# Side-chain substitutions in a minibinder for an actinomycete protein

The target is a soluble ligand binding domain-containing protein from Actinomycetes.

Target sequence: MVVVDVGGKVRRPGVFTLPAGSRVTDALRAAGGSRPGTDLTGLNRARVLQDGEQVVVGLPAAAAGGAGAGGTPAGAASPPTGQAVPLSLSTATAEQLDALPGVGPVLARHIVEHRAEHGGFRSVAELRDVSGIGERRFADLAPLVRP

Starting binder sequence: SYFNYARASANLRRILGSRKMQKFLKDFGLLMTGIWPEDDSVVANLMDKKGRIHEVKVKVKYGQSIESIVDDIIDEAVDVLNR

Here is the predicted structure of the unmutated complex.
Amino acid sequence: MVVVDVGGKVRRPGVFTLPAGSRVTDALRAAGGSRPGTDLTGLNRARVLQDGEQVVVGLPAAAAGGAGAGGTPAGAASPPTGQAVPLSLSTATAEQLDALPGVGPVLARHIVEHRAEHGGFRSVAELRDVSGIGERRFADLAPLVRP
Amino acid sequence: SYFNYARASANLRRILGSRKMQKFLKDFGLLMTGIWPEDDSVVANLMDKKGRIHEVKVKVKYGQSIESIVDDIIDEAVDVLNR
């Protein structure tokens, strides 16, 4: 697979994943095609895409976007709901985890897999490292669990 | 809109390329076939192992960090997959 950035006068400028060997015309199609009236002169639509390439349609060569590192502190925890017994992340069964709000069978399995891989949970904050848990889901779960 | 379109492609690459996003996609057996801005939102198409496409749309605030947007996409994706 190759990842390409399609910009300029296309219907959906964005980042697309295409099979290796795909061509510029395939990237255009993934982006919804060129906007009506777009001048495609100088664009080799038959060219095979390289991974990480930027395809700019109908505009002067764009300045390369600088890589910016985005760092964000953890979001604020929600107030506790008053749960009587927090569920232990290190000992809970997949069924017990599945019972948590916003946790389904797949996410419950990933929590169990994470603790097996890392030898348990050191803190509730370690939930953020589990696949499928973003900031909102973490905030919802944090008051209901303990290490 | 909140999203800075002049820098949208660089931001979208960082979202797809983030460690947390790549781990999530791998662990859930998903392929992000496309990601693009729409108005004040970012839309991602996620293909599962059965070839089904799941569309995930999240609102983006001006100046929101890449990690925060990644978190929002992951949370919404899990919600969509649980429907």
């Amino acid at each position: 697979m190759v990842v390409v950035d399609v910009g300029g006068k296309v219907r959906r400028p964005g980042v697309f994943t295409l099979p290796a060997g795909s061509r510029v015309t395939d990237a255009l199609r993934a982006a919804g095609g060129s906007r009506p009236g777009t001048d495609l002169t100088g664009l080799n639509r038959a060219r095979v895409l390289q991974d990480g390439e930027q395809v700019v349609v109908g505009l002067p060569a764009a300045a390369a976007g600088g890589a910016g590192a985005g760092g964000t502190p953890a979001g604020a925890a929600s107030p506790p709901t008053g749960q009587a017994v927090p569920l232990s992340l290190s000992t809970a069964t997949a069924e017990q985890l599945d019972a948590l709000p916003g946790v389904g069978p797949v996410l419950a399995r990933h929590i169990v897999e994470h603790r097996a891989e890392h030898g348990g949970f050191r803190s509730v904050a370690e939930l953020r490292d589990v696949s499928g848990i973003g900031e909102r889901r973490f905030a919802d779960l944090a008051p209901l669990v303990r290490p | 809109s909140y999203f800075n379109y002049a820098r949208a492609s660089a931001n979208l690459r960082r979202i797809l390329g983030s460690r947390k996003m790549q781990k999530f996609l791998k662990d859930f057996g998903l392929l992000m076939t496309g990601i693009w801005p729409e108005d004040d939102s970012v839309v991602a198409n996620l293909m599962d192992k059965k070839g089904r496409i799941h569309e995930v749309k999240v609102k983006v605030k001006y100046g929101q960090s890449i990690e925060s947007i990644v978190d929002d996409i992951i949370d919404e994706a899990v919600d969509v997959l649980n429907r």

All structures here are computer models, and every effect on binding is predicted from them rather than measured.

## 1. F24R

Problem: What happens when F24R puts a charged side chain into the binder's second helix?

Solution: The variant is expected to be a weaker binder than the starting design, which stays. Phe24 rests against the target's Gly132, whereas with Arg24 no reliable binding pose emerges. Glycine leaves the backbone exposed, and a flat ring probably covers it better than a flexible, charged chain.

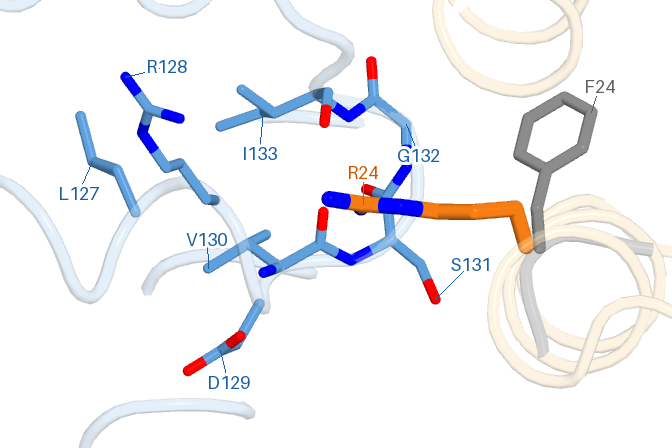
F24R laid onto the earlier pose near target Ser131, Gly132 and Ile133, with the old side chain gray, the new one orange and target residues blue. Each close-up shows one of several predicted models, with close polar atoms joined by dashes; the description keeps to bonds found in a majority of the models.

## 2. F28W

Problem: How does a larger ring, F28W, fare in the same helix?

Solution: It is predicted to boost binding greatly, and becomes the best design so far. Phe28 lies against the target's Val106, His110, Ser131 and Gly132. As the pose shifts, Trp28 keeps these neighbors, reaches Leu107, and hydrogen-bonds to His110 and the Ser131 backbone. The indole's broader face and polar NH seem to suit this partly greasy, partly polar site.

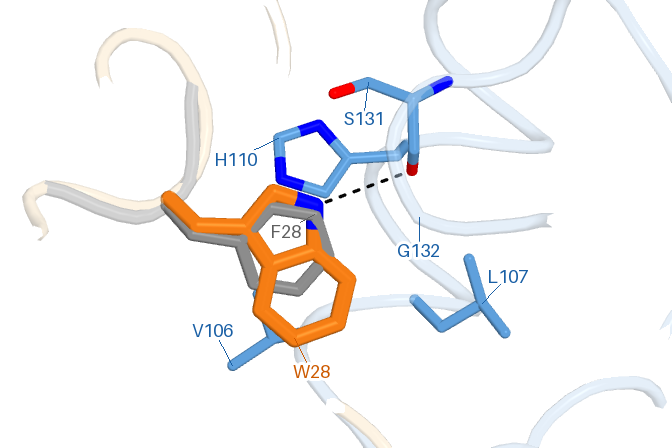
F28W, with the old binder laid onto the new pose, beside target Val106, Leu107, His110, Ser131 and Gly132.

## 3. D71N

Problem: What follows from neutralizing an acid in the binder's third helix with D71N?

Solution: The variant comes out behind in the prediction and is dropped. Asp71 touches the target's Gly134 and Glu135, close to the latter's negative charge. Asn71 keeps the packing and removes the like-charge pairing, though the pose moves. That might sound helpful, so the contacts do not explain the loss.

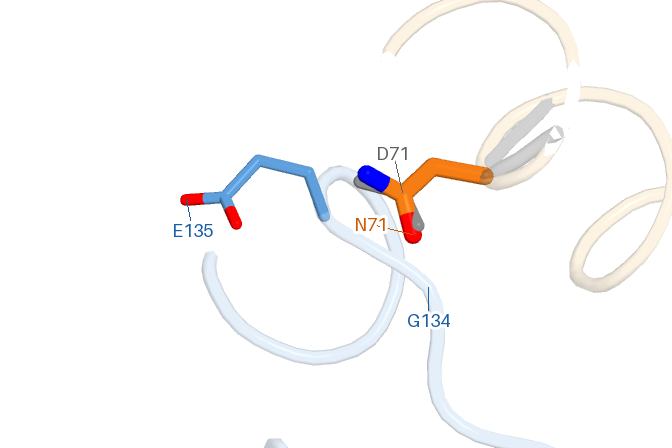
D71N, with the old binder laid onto the new pose, beside target Gly134 and Glu135.

## 4. R13F and G34F

Problem: What do R13F, in the binder's first helix, and G34F, in its first strand, do together?

Solution: Predicted binding is about the same, and neither substitution is kept. In the best design so far, Arg13 has no stable contact and Gly34 only grazes the target's Val15 and Phe16. Neither new ring finds a lasting partner, the pose shifts, and binder Trp36 leaves target Arg12. This region seems to contribute little.

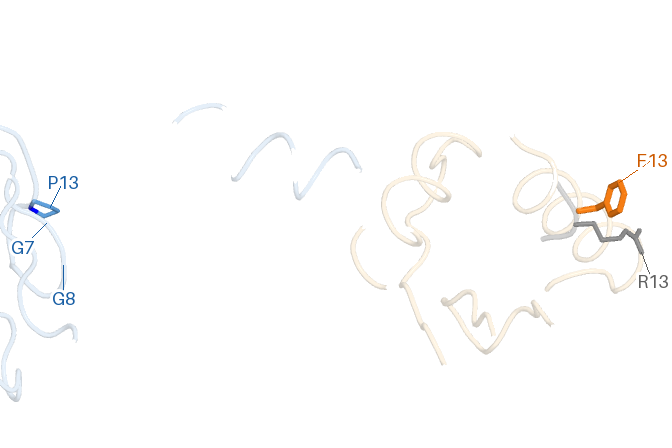
R13F, shown with target Gly7, Gly8 and Pro13.

## 5. T33W

Problem: How does the binder's first strand respond to T33W?

Solution: The prediction is essentially level, so Thr33 stays. It only brushes the target's Phe16 and Thr17, and Trp33 settles against nothing. Elsewhere, the backbone of binder Asp75 gains a hydrogen bond to target Arg136, without evident benefit.

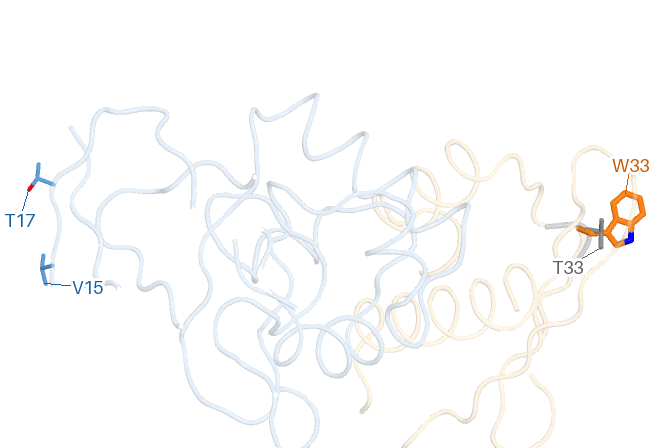
T33W, shown with target Val15 and Thr17.

## 6. K20S

Problem: What is the effect of shortening a side chain in the binder's second helix with K20S?

Solution: It is predicted to diminish binding sharply and is discarded. Lys20 hydrogen-bonds to the backbone of the target's Ile133, while the Ser20 variant cannot be placed with confidence. Serine is probably too short to reach the carbonyl that lysine's charged tip can serve.

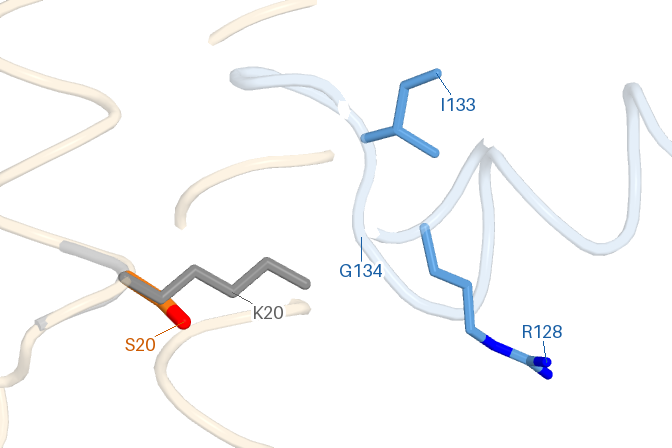
K20S laid onto the earlier pose near target Arg128, Ile133 and Gly134.

## 7. W28L and W36Q

Problem: What if W28L, in the binder's second helix, accompanies W36Q, in its first strand?

Solution: The variant falls far behind in the prediction, and both tryptophans stay. Trp28 supplies packing and hydrogen bonds around the target's His110 and Ser131, and Trp36 leans on target Arg12. Without them, the model finds no dependable pose. Leucine's smaller, wholly nonpolar side chain is a plausible cause, but the two substitutions cannot be separated here.

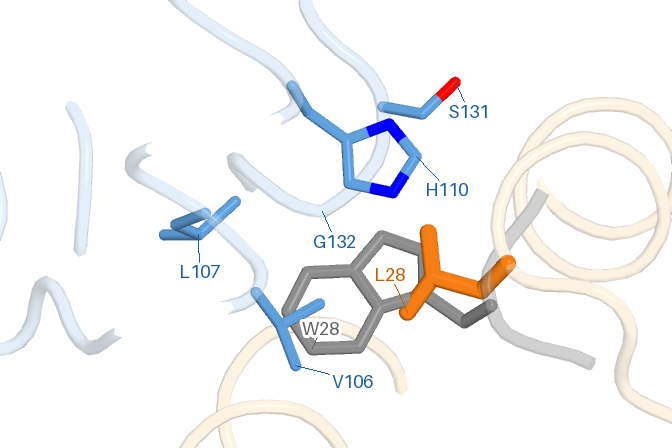
W28L beside target Val106, Leu107, His110, Ser131 and Gly132.

## 8. L12E

Problem: What comes of placing an acid in the binder's first helix with L12E?

Solution: The variant is expected to be a stronger binder and is now the best design so far. Neither Leu12 in the preceding design nor Glu12 touches the target consistently. The pose shifts, but no direct contact accounts for the gain.

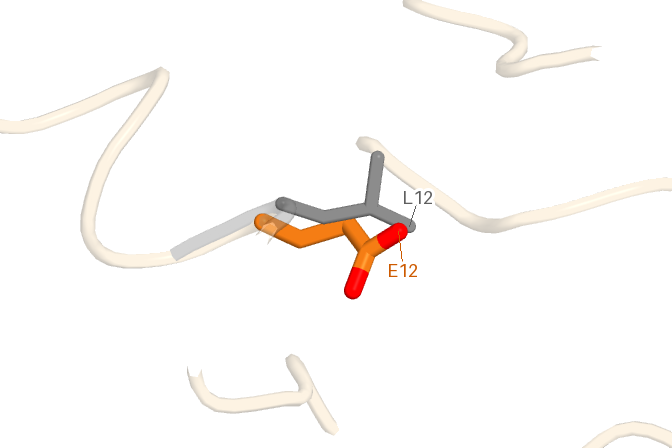
L12E, with no target residue near enough to draw.

## 9. D75E

Problem: Does it matter if D75E lengthens an acid in the binder's third helix?

Solution: The variant is expected to be a much weaker binder, so Asp75 remains. Aspartate nestles against the target's Gly134, Arg136 and Arg137, hydrogen-bonds to their backbone and forms a salt bridge with Arg137. With Glu75, no trustworthy pose is found. The charge is unchanged, so the extra methylene probably spoils a close fit at the start of this target helix.

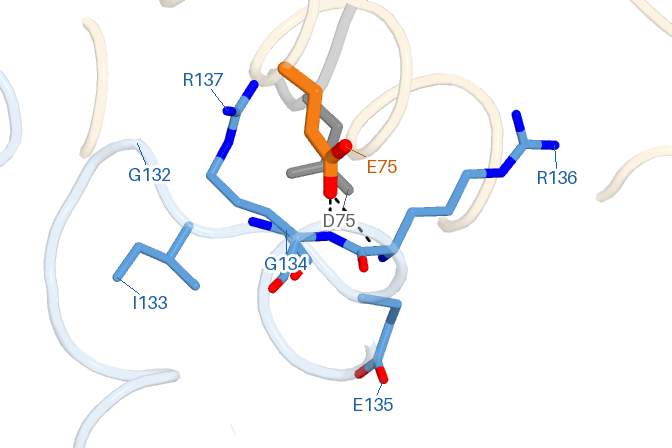
D75E beside the target stretch from Gly132 to Arg137.

## 10. H54Y and N82D

Problem: How does the binder fare with H54Y in its third strand and N82D in its C-terminal loop?

Solution: The pair comes out ahead in the prediction, and both are carried forward. Position 54 makes no steady contact with either side chain. Asn82 merely skims the target's Gly102 and Gly104, but in the shifted pose Asp82 packs against Gly104 and Val106 and hydrogen-bonds to the backbone of Gly104, Val106 and Leu107. Binder Asp71 also gains a hydrogen bond to the backbone of target Glu135.

A carboxylate suits the free NH groups at the start of a helix, which makes Asp82 a plausible contributor, although this variant does not isolate it.

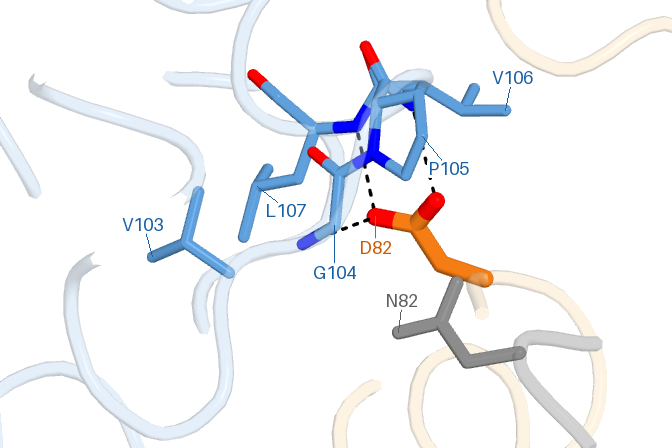
N82D, with the old binder laid onto the new pose, beside target Val103 through Leu107.

## 11. D82F

Problem: What does an aromatic ring do in the binder's C-terminal loop, through D82F?

Solution: The substitution is predicted to diminish binding greatly and is not kept. Phe82 lies along the target's Gly102, Val103 and Gly104, but makes none of aspartate's hydrogen bonds. Binder Asp71 also loses its bond to the target's Glu135 backbone, while binder Lys20 gains one to the Arg128 backbone. Packing appears to be a poor replacement for capping the helix.

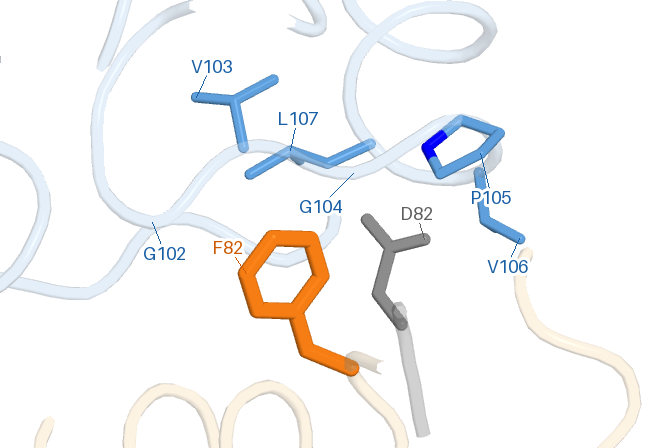
D82F beside target Gly102 through Leu107.

## 12. W28F and D82N

Problem: What happens when W28F and D82N restore the binder's original residues at these positions?

Solution: The variant is expected to be a far weaker binder and is set aside. The pose moves, and Phe28 lacks tryptophan's hydrogen bonds and its contact with the target's Leu107. Asn82 gives up the backbone bonds and only grazes target Gly102 and Gly104. Either loss could matter, and their shares are unknown.

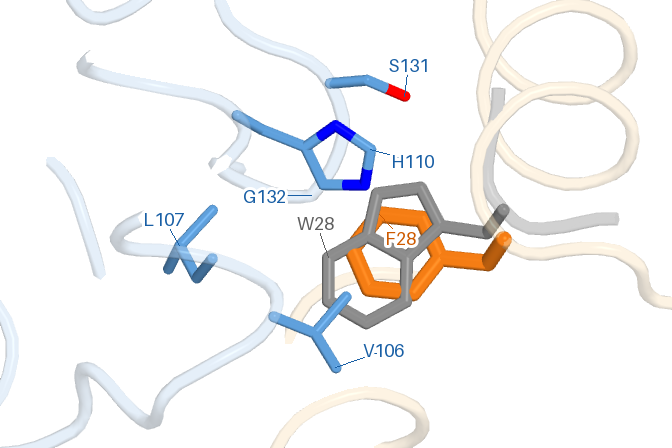
W28F beside target Val106, Leu107, His110, Ser131 and Gly132.

## 13. D82M

Problem: How does a flexible, nonpolar side chain perform in the binder's C-terminal loop, with D82M?

Solution: It comes out behind in the prediction, though by less than D82F, and Asp82 stays. In a shifted pose, Met82 touches the target's Val103 and Gly104 without hydrogen-bonding to the backbone. Both nonpolar replacements thus suggest that this site prefers a good hydrogen-bond acceptor.

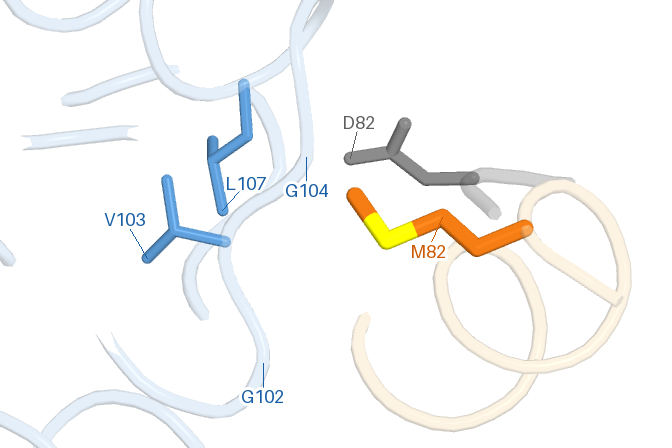
D82M, with the old binder laid onto the new pose, beside target Gly102, Val103, Gly104 and Leu107.

## 14. G63K

Problem: What does G63K do by adding a positive charge to a binder loop?

Solution: Predicted binding hardly changes, and the substitution is not adopted. Neither Gly63 nor Lys63 has a lasting contact with the target, which fits a position away from the interface.

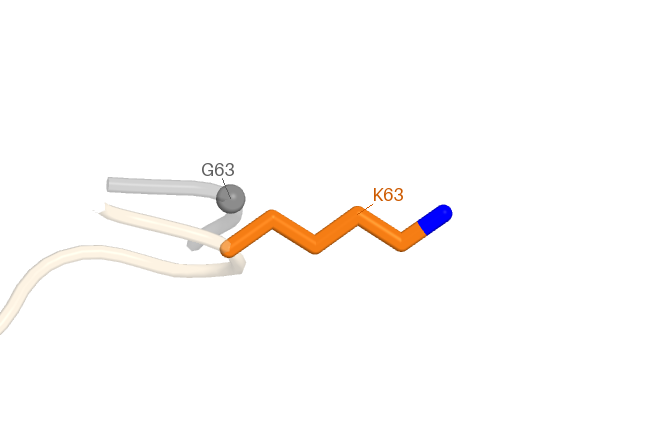
G63K, with no target residue close enough to show.

## 15. K20F

Problem: What results from a bulky ring in the binder's second helix, with K20F?

Solution: The variant lands far behind in the prediction, so Lys20 is retained. Phe20 loses the hydrogen bond to the target's Ile133 backbone and finds no stable contact. In the altered pose, binder Lys23 hydrogen-bonds to target Ser131 and binder Asp71 forms a salt bridge with target Arg128, apparently without compensating. Taken with K20S, this suggests that position 20 needs both reach and a hydrogen-bond donor.

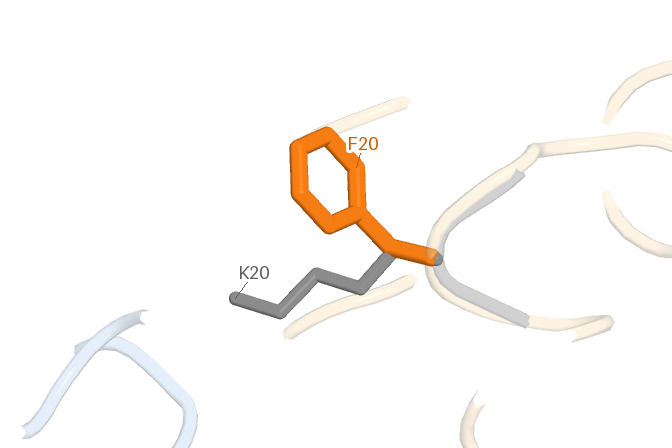
K20F, with the old binder laid onto the new pose and no target residue near enough to draw.

## 16. W28Y

Problem: How does a different polar aromatic, W28Y, compare in the binder's second helix?

Solution: It is predicted to diminish binding and is not kept. Tyr28 preserves most of the packing and the hydrogen bond to the target's Ser131 backbone, but loses the bond to His110 and the contact with Leu107. Binder Val78 now touches Leu107 instead. Tyrosine seems to do only part of the indole's job.

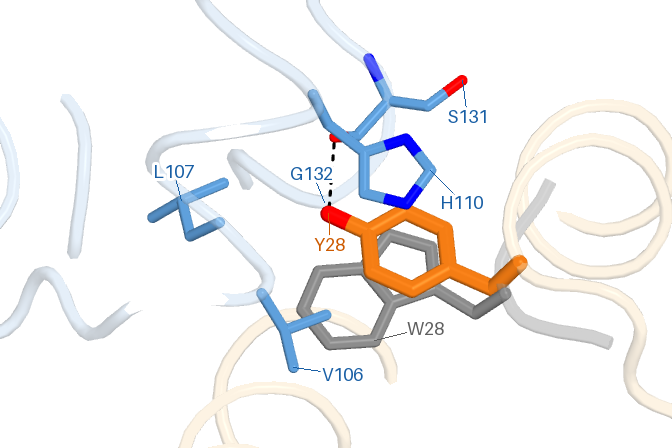
W28Y beside target Val106, Leu107, His110, Ser131 and Gly132.

## 17. W28F

Problem: What does W28F do on its own in the best design so far?

Solution: The variant is expected to be a much weaker binder, and Trp28 stays. Phe28 still packs against the target's Val106, His110, Ser131 and Gly132, but misses Leu107 and makes no hydrogen bonds. Binder Lys20 loses its hold on target Ile133, and binder Asp71 on target Glu135. New contacts from binder Lys23 to target Ser131 and from binder Val78 to target Leu107 do not appear to offset this. The order of tryptophan, then tyrosine, then phenylalanine suggests that both ring size and hydrogen bonding count.

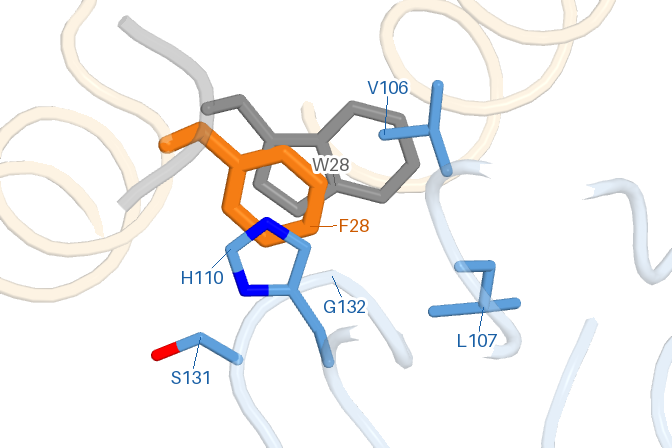
W28F alone, beside target Val106, Leu107, His110, Ser131 and Gly132.

## What this target wants from a binder

The best design overall is variant 10, carrying L12E, F28W, H54Y and N82D. It comes out far ahead of the starting design in the prediction, with a confidently modelled interface.

Final binder sequence: SYFNYARASANERRILGSRKMQKFLKDWGLLMTGIWPEDDSVVANLMDKKGRIYEVKVKVKYGQSIESIVDDIIDEAVDVLDR

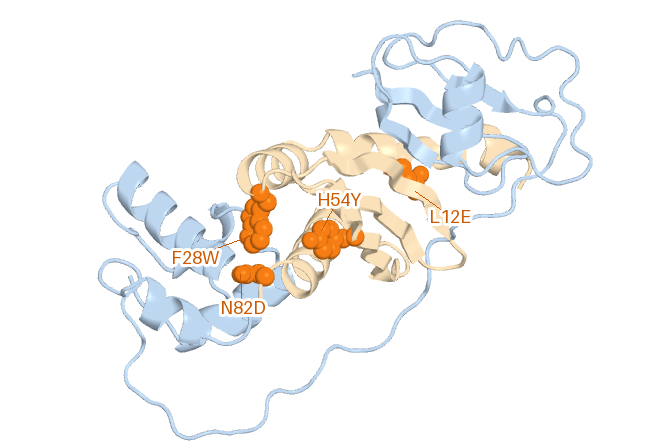
The final complex, with the target pale blue, the binder pale orange and the side chains that differ from the start as orange spheres.

The predictions favor a binder that engages two target segments, Gly104 to His110 and Ser131 to Arg137, largely through their backbone. On the binder's second helix, they favor tryptophan at 28 to bridge both segments, a flat ring at 24 over Gly132, and lysine at 20 to reach the Ile133 backbone. Aspartates at 75 and 82 suit the starts of the target's helices, and aspartate is also preferred to asparagine at 71, for unclear reasons.

The binder's Asp27, Ile74, Val78 and Asp79 complete the modelled interface, although none is varied. Asp27 bonds to target Ser131, Ile74 and Val78 cover Gly132, and Asp79 pairs with Arg136 and Arg137. Glu12 accompanies a predicted gain without touching the target, and Tyr54 is never tested alone.

The predictions disfavor smaller rings at binder position 28, arginine at 24, short or nonpolar side chains at 20, a longer acid at 75 and nonpolar residues at 82. The bulky substitutions tried at 13, 33, 34 and 63 bring no predicted benefit.